The nanobody in this run covered a mostly helical face of a bacterial ParE-like toxin domain-containing protein, where aromatic and leucine side chains lie among lysines and an arginine. The structures and all effects on binding came from a prediction model, so they are presumably fair guesses, but none was measured.

Target sequence: MKLVFTEKFKKDYKKLSPAIQRQTDKKLKFFAEKPFHTSFRIKKMQSKVGIYEASINMQYRFLFQIDGSTCILLRIGKHNILEK

Starting nanobody: DVQLVESGGGLVQAGGSLRVSCAASGRTFSINAMGWFRQAPGKEREFVAAIIWLVGVTYYADSVKGRFTISRDSAKNTVYLQMNSLKPEDTAVYYCAAEADDDDSGVHDERYYQYWGQGTQVTVSS

A model of the two together, with the target as the first chain:
């Protein structure tokens, strides 16, 4: 699956600590290969049609949408921040 | 191991442009970031630019912002540094560097990178 990163995602990414950025890179490599693996704990967002949430770790999540064979990465951050 | 080979250095007049390239080979799947550093005679090596391989986020030293652009071609495992509006103070040996281990240091720190090229000379004449 092809990953595409929005400018908003890239701005969010730059705010992360180096350790979280590293975990994000590893998880996104795995996500590209097996996007619906259970470890991502994928959820459909109730308030936003066609937007999904996946886990980096216990505290950090990313938001995405699927457009054909392309996954568009929208946001990344702590769980409670992404809901705003 | 990862091997890095720079190319594209040379002599250019002030105000001119030059593009340097760095091709990676070997265990390239493990590369997390690539960057450029430079060292002028009698000075310490300094950070120029870096790119996070997967996400494509870029970082620049303040001295080159707006003039230099780092980019990558993932299919060729190659990073580029497009240098515009060159100044005599940009004269240096430019080193390509790659990070491929689990290191939490920042991209601006040369200790973050485990693999280094031999360097390519860029000379900007007035």
């Amino acid at each position: 699956m092809k990953l595409v990163f929005t400018e908003k995602f890239k701005k969010d990414y730059k705010k992360l600590s180096p350790a979280i950025q590293r975990q994000t890179d590893k998880k996104l490599k795995f996500f590209a290969e097996k996007p619906f693996h259970t470890s991502f704990r994928i959820k459909k967002m109730q308030s936003k049609v066609g937007i999904y949430e996946a886990s980096i770790n216990m505290q950090y999540r990313f938001l995405f949408q699927i457009d054909g064979s392309t996954c568009i990465l929208l946001r990344i951050g702590k769980h409670n921040i992404l809901e705003k | 191991d990862v091997q890095l080979v720079e190319s594209g250095g040379g002599l250019v007049q002030a105000g001119g442009s030059l593009r340097v390239s760095c091709a990676a080979s070997g265990r390239t799947f493990s590369i997390n970031a690539m960057g450029w550093f430079r060292q002028a005679p009698g000075k310490e090596r300094e950070f120029v630019a870096a790119i996070i391989w997967l996400v494509g986020v870029t970082y620049y030293a303040d001295s080159v912002k707006g003039r230099f652009t780092i980019s990558r071609d993932s299919a060729k495992n190659t990073v580029y540094l497009q240098m515009n509006s060159l100044k005599p103070e940009d004269t240096a040996v430019y080193y390509c560097a790659a990070e491929a281990d689990d290191d939490d240091s920042g991209v601006h720190d040369e200790r973050y990178y485990q693999y280094w090229g031999q360097g390519t000379q860029v000379t900007v004449s007035s």

Numbering runs sequentially along each chain rather than by an antibody scheme. At the start, the binder's CDR2 lay against target F5, F9, K10, Y13, K14, L28 and K29, while CDR3 met target R22 and K26. Each candidate carried mutations in the binder and was compared with the working design, the best one up to that point.

## Candidate 1

N32I and I52L changed a CDR1 asparagine that grazed target R22 and K29, and a CDR2 isoleucine resting on target Y13. Basically, the pair pushed predicted binding downward. No reliable pose emerged, so the contacts could not show which mutation was responsible.

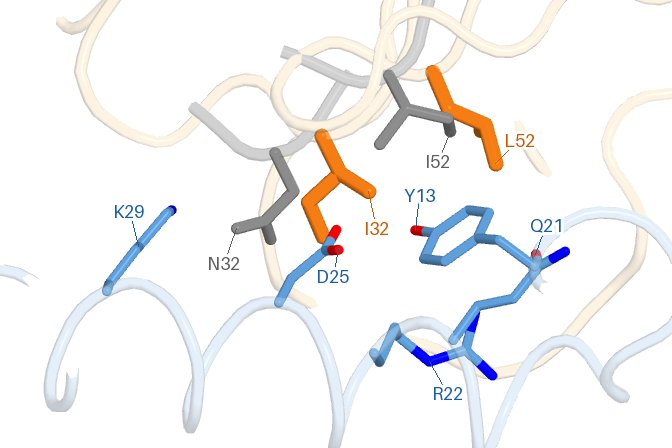
I52L and N32I near target Y13, R22 and K29, with old side chains gray, new ones orange and target residues blue. Each close-up shows one of several predicted models, with close polar atoms joined by dashes; the text follows the consensus of the predictions, so the two can differ.

## Candidate 2

D101Y, D102E and D103P replaced a run of CDR3 aspartates. D101 brushed target R22, D102 formed a salt bridge with target K26, and D103 had a backbone hydrogen bond to target R22. Predicted engagement stayed about the same, and the starting design was retained. Y101 found no steady partner, but E102 kept the bridge while also touching R22, and P103 kept the backbone bond. Preserving those polar links may have been enough.

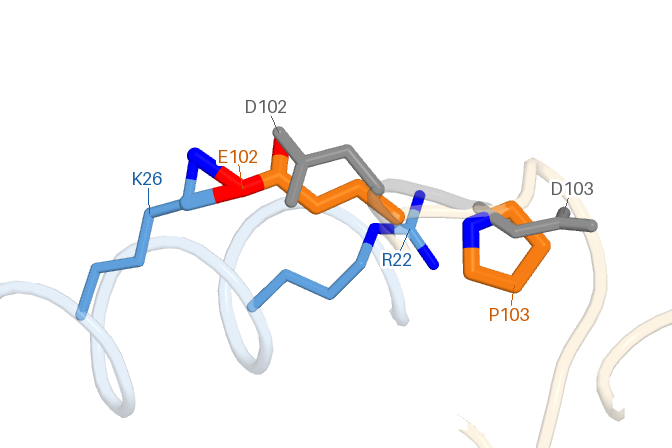
D102E and D103P beside target R22 and K26.

## Candidate 3

I52L, Y59F and D102S altered residues that lay against target Y13, K14 and K26, respectively. Compared with the working design, they gave much looser predicted binding. The complex could not be placed with confidence. Serine cannot form the salt bridge to K26, but either CDR2 mutation might also have contributed.

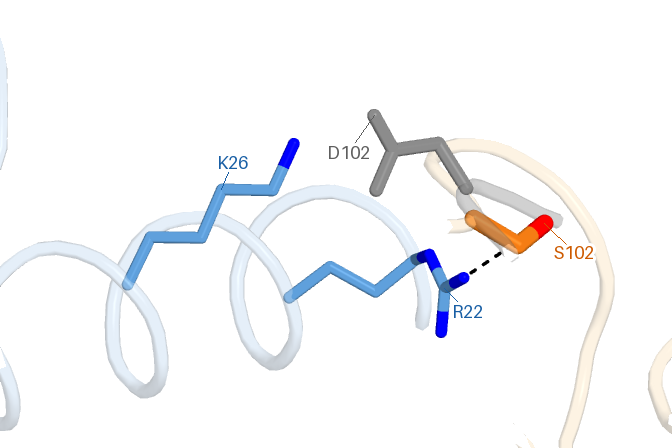
D102S near target R22 and K26.

## Candidate 4

V55Y changed the CDR2 valine nestled against target F5, F9 and Y13. This mutation alone drove predicted binding sharply downward and left no dependable pose. A tyrosine ring was probably too large for the space among those aromatics.

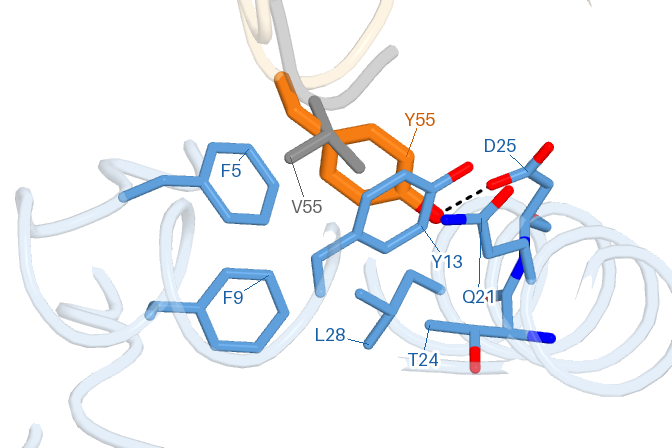
V55Y among target F5, F9, Y13 and L28.

## Candidate 5

N32W, V55M and G56S combined a change at that same valine with changes at residues skimming target R22 and K29 (N32) and target K10 (G56). Modelled engagement waned severely, and the pose was uncertain. All three side chains grew, so crowding was plausible, though it could not be traced to any one.

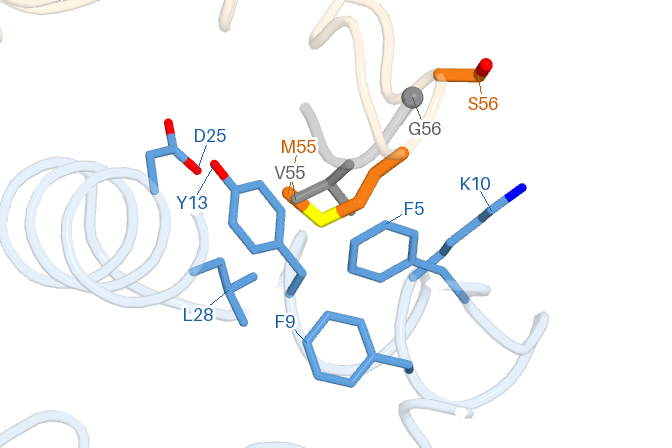
V55M and G56S near target F5, F9, K10 and Y13.

## Candidate 6

E99N and D102R replaced the CDR3 acids that formed salt bridges with target R22 and K26, respectively. Together they produced tighter predicted binding, and this became the working design. N99 had no steady contact and R102 only grazed R22, while binder Y59 gained a hydrogen bond to target Q21. The nanobody may have settled slightly differently, but the contacts did not really explain a gain after losing both bridges.

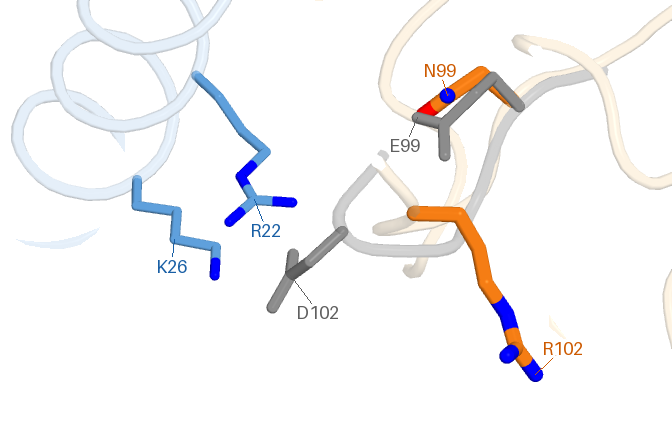
D102R and E99N near target R22 and K26.

## Candidate 7

L54V shortened a leucine lying on target F5, L28 and K29, and Y59W enlarged the tyrosine that rested on target K14 and bonded to Q21. The pair lowered predicted binding. V54 no longer reached F5, and W59 stayed on K14 without the Q21 bond. Either loss could have accounted for the decline.

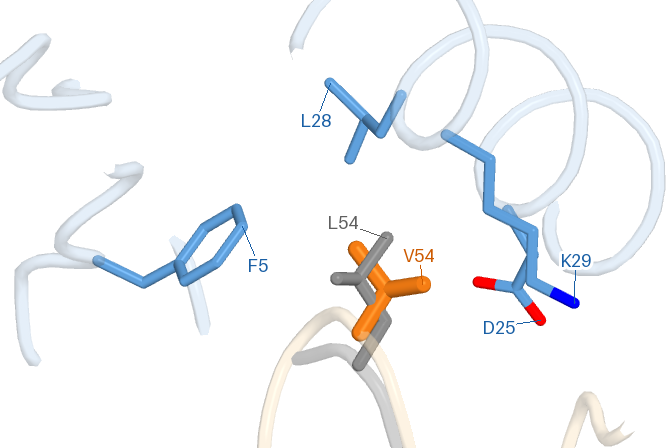
L54V beside target F5, L28 and K29.

## Candidate 8

F29R, L54Q and Y59F changed a CDR1 phenylalanine just touching target K29, the leucine on target F5, L28 and K29, and the tyrosine at target K14 and Q21. Predicted engagement fell steeply, with no trustworthy pose. Glutamine would bring a polar group to a greasy patch, phenylalanine lacks tyrosine's hydroxyl, and arginine would add positive charge near a lysine; any of these might have hurt.

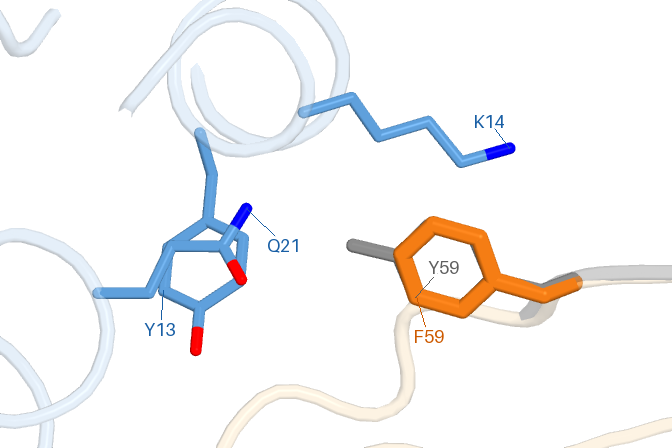
Y59F near target Y13, K14 and Q21, with the variant overlaid on the earlier design's pose.

## Candidate 9

D103T replaced an aspartate that by now only brushed target R22. It gave roughly equivalent predicted binding and was not carried forward. T103 made a backbone hydrogen bond to R22, which apparently added little in this setting.

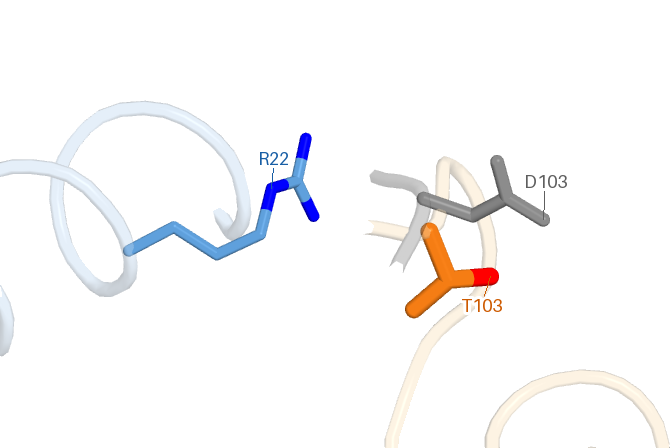
D103T next to target R22.

## Candidate 10

L54A, V55Y and V57F changed the CDR2 residues spread across the target from L28 and K29, over F5, F9 and Y13, to K10 and K14. Basically, they sent predicted binding far downward. No convincing pose remained. V55Y had been very costly alone and may have sufficed here.

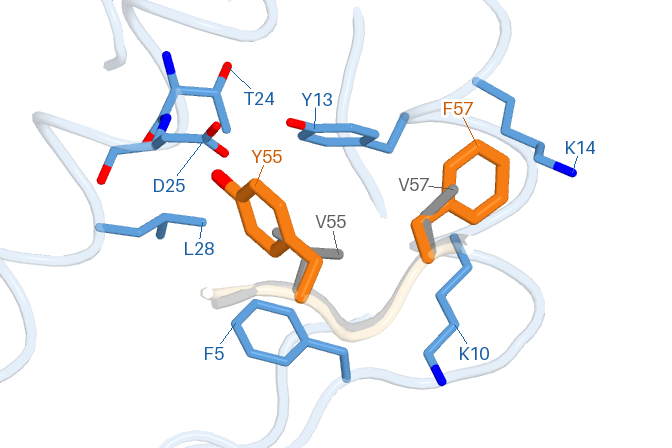
V55Y and V57F near target F5, K10, Y13 and K14, with the variant overlaid on the earlier design's pose.

## Candidate 11

N32Y, V57I and D101E changed an asparagine now hydrogen-bonded to target K29, a valine on target K10, Y13 and K14, and an aspartate with no steady partner. Computed engagement weakened greatly. I57 kept the valine's contacts and E101 stayed free, but Y32 lay on target R22 and D25 instead of bonding to K29, and binder Y59 lost its bond to target Q21. The new ring may have nudged the nanobody out of position, although it was never tested alone.

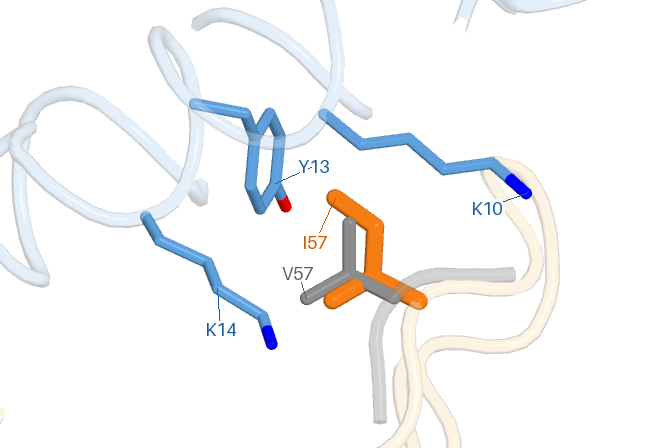
V57I against target K10, Y13 and K14.

## Candidate 12

I31L and G56L changed residues on the fringes of target K29 and K10, while Y59E replaced the tyrosine at target K14 and Q21. Against the working design, predicted binding was far looser. The pose was unresolved. Losing the ring at 59 or crowding the loop by replacing its glycine were both possible causes.

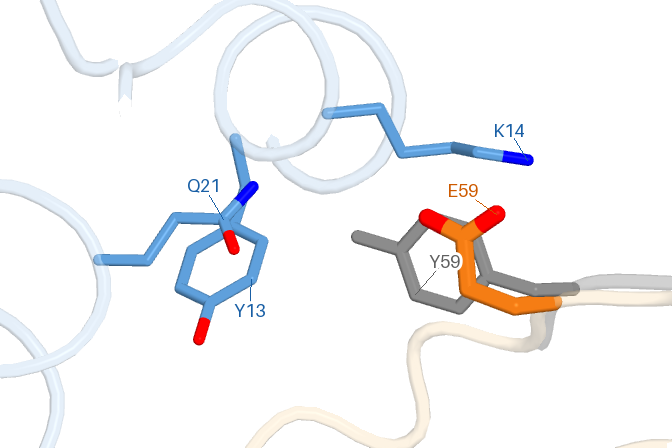
Y59E near target Y13, K14 and Q21.

## Candidate 13

L54W and Y59H put new rings in place of the leucine on target F5, L28 and K29 and the tyrosine at target K14 and Q21. Predicted binding dropped a long way, and no firm pose was found. Tryptophan may have overfilled its site, or histidine may have fallen short of Q21.

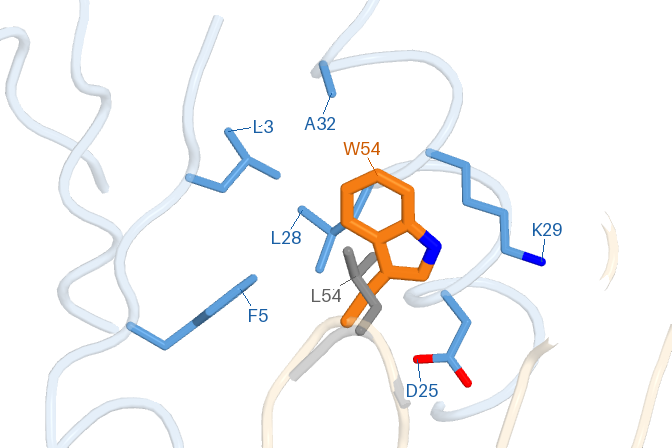
L54W among target L3, F5, L28 and K29.

## Candidate 14

V57W changed only the valine lying against target K10, Y13 and K14. Modelled engagement waned drastically. There was no reliable pose to inspect, but the large indole probably could not fit where valine had sat close to the helix.

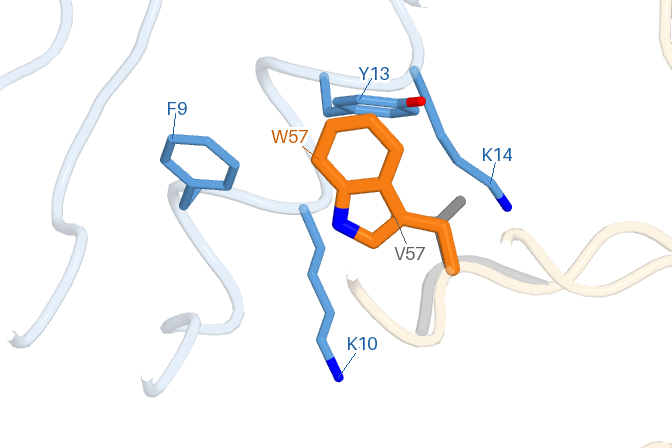
V57W near target K10, Y13 and K14, with the variant overlaid on the earlier design's pose.

## Candidate 15

R102E reversed the charge of the arginine that grazed target R22. It produced tighter predicted binding and became the working design. E102 lay against R22 and formed salt bridges with both it and target K26. An acid evidently suited this basic patch better, which suggested that candidate 6 had improved despite its arginine.

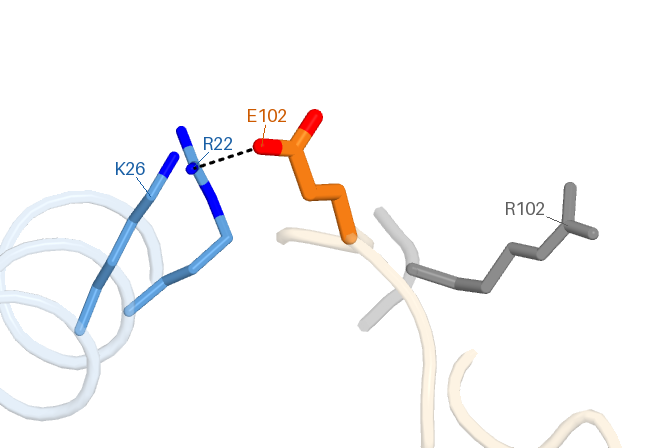
R102E beside target R22 and K26.

## Candidate 16

V55I, D103T and Q114N changed the valine on target F5, F9 and Y13, the aspartate brushing target R22, and a glutamine with no steady contact. Together they pushed predicted binding upward, and all were carried forward.

I55 kept the aromatic contacts and also reached target L28, while N114 remained free. Backbone hydrogen bonds appeared from binder T103 and S105 to target R22, and from binder F29 and S30 to target K29. Meanwhile, binder E102 let go of R22 and binder D104 left target A19. Better filling by isoleucine was an attractive explanation, since D103T had been neutral earlier, but V55I was never isolated.

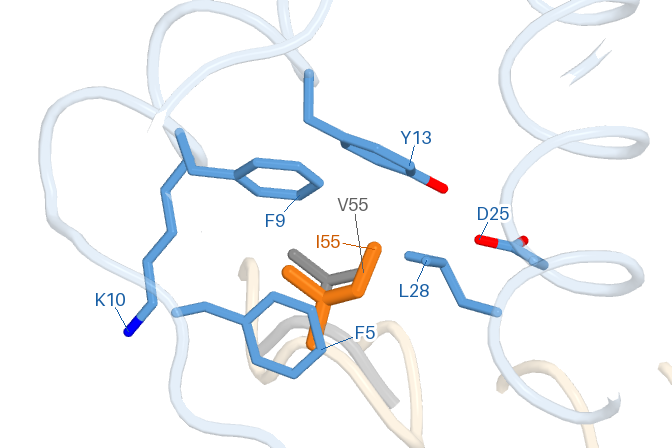
V55I among target F5, F9, Y13 and L28.

## Candidate 17

Y112F removed the hydroxyl from a CDR3 tyrosine resting on target R22. Predicted engagement waned. F112 still lay on R22, but binder T103 lost its backbone bond to that arginine. The hydroxyl may have helped hold the loop and R22 in register.

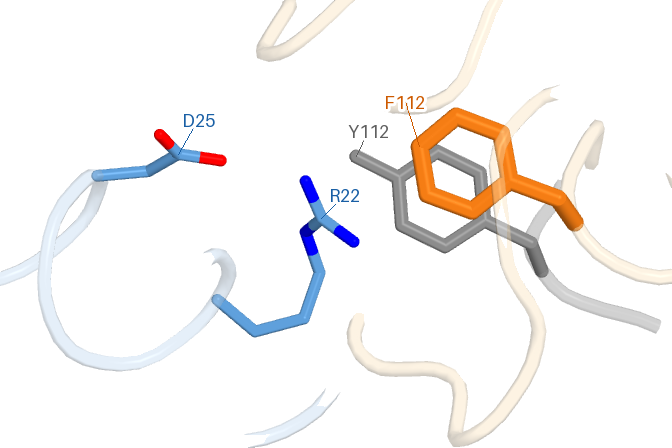
Y112F near target R22 and D25.

## Candidate 18

L54V, this time alone, shortened the leucine on target F5, L28 and K29. Relative to the working design, it gave looser predicted binding. V54 kept F5 and K29 but lost L28. In candidate 7 it had lost F5 instead, so valine seemed too short to span both.

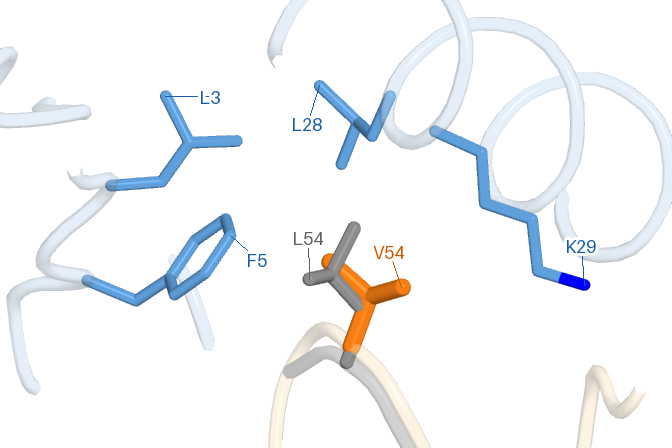
L54V near target F5, L28 and K29.

## Candidate 19

Y59S and S105T changed the tyrosine at target K14 and Q21 and a serine with a backbone bond to target R22. The pair pushed predicted binding steeply downward. T105 kept its bond, whereas S59 had no steady contact and neighbouring binder T58 lost its backbone bond to K14. That pointed to the missing tyrosine as the likelier cause.

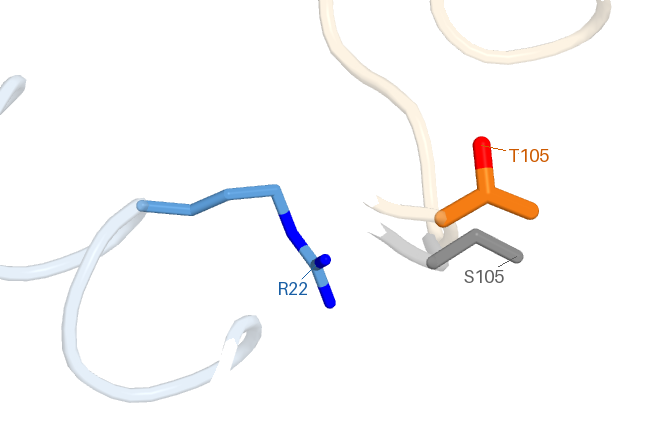
S105T next to target R22.

## What the target wants

The best design was candidate 16, which differed from the start by V55I, E99N, D102E, D103T and Q114N. It had far stronger predicted binding and a confidently modelled interface.

Final nanobody: DVQLVESGGGLVQAGGSLRVSCAASGRTFSINAMGWFRQAPGKEREFVAAIIWLIGVTYYADSVKGRFTISRDSAKNTVYLQMNSLKPEDTAVYYCAANADETDSGVHDERYYNYWGQGTQVTVSS

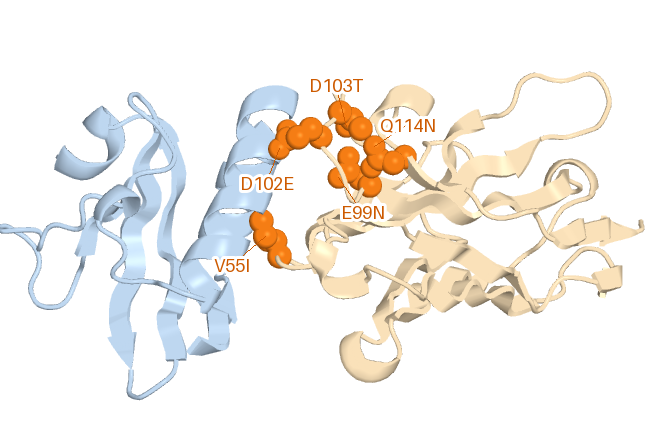
The whole final complex, with the target pale blue, the binder pale orange and side chains that differ from the start as orange spheres.

The predictions favored closely fitted aliphatic side chains in CDR2: I52 on target Y13, L54 spanning target F5 and L28, I55 against target F5, F9, Y13 and L28, and V57 along target K10, Y13 and K14. They also favored tyrosine at 59, with its ring on target K14 and a hydrogen bond to Q21. Every candidate that replaced it declined, though always alongside other mutations.

On the basic side, the models preferred glutamate to arginine at 102, facing target K26, and tyrosine to phenylalanine at 112, on target R22. Positions 103 and 105 held R22 through backbone bonds, and 103 tolerated several side chains. CDR1 residues 29 to 32 hydrogen-bonded to target K29, and the salt bridge from position 99 appeared dispensable. The changes the predictions most clearly disfavored were shortening L54 and placing a large aromatic at 55 or 57.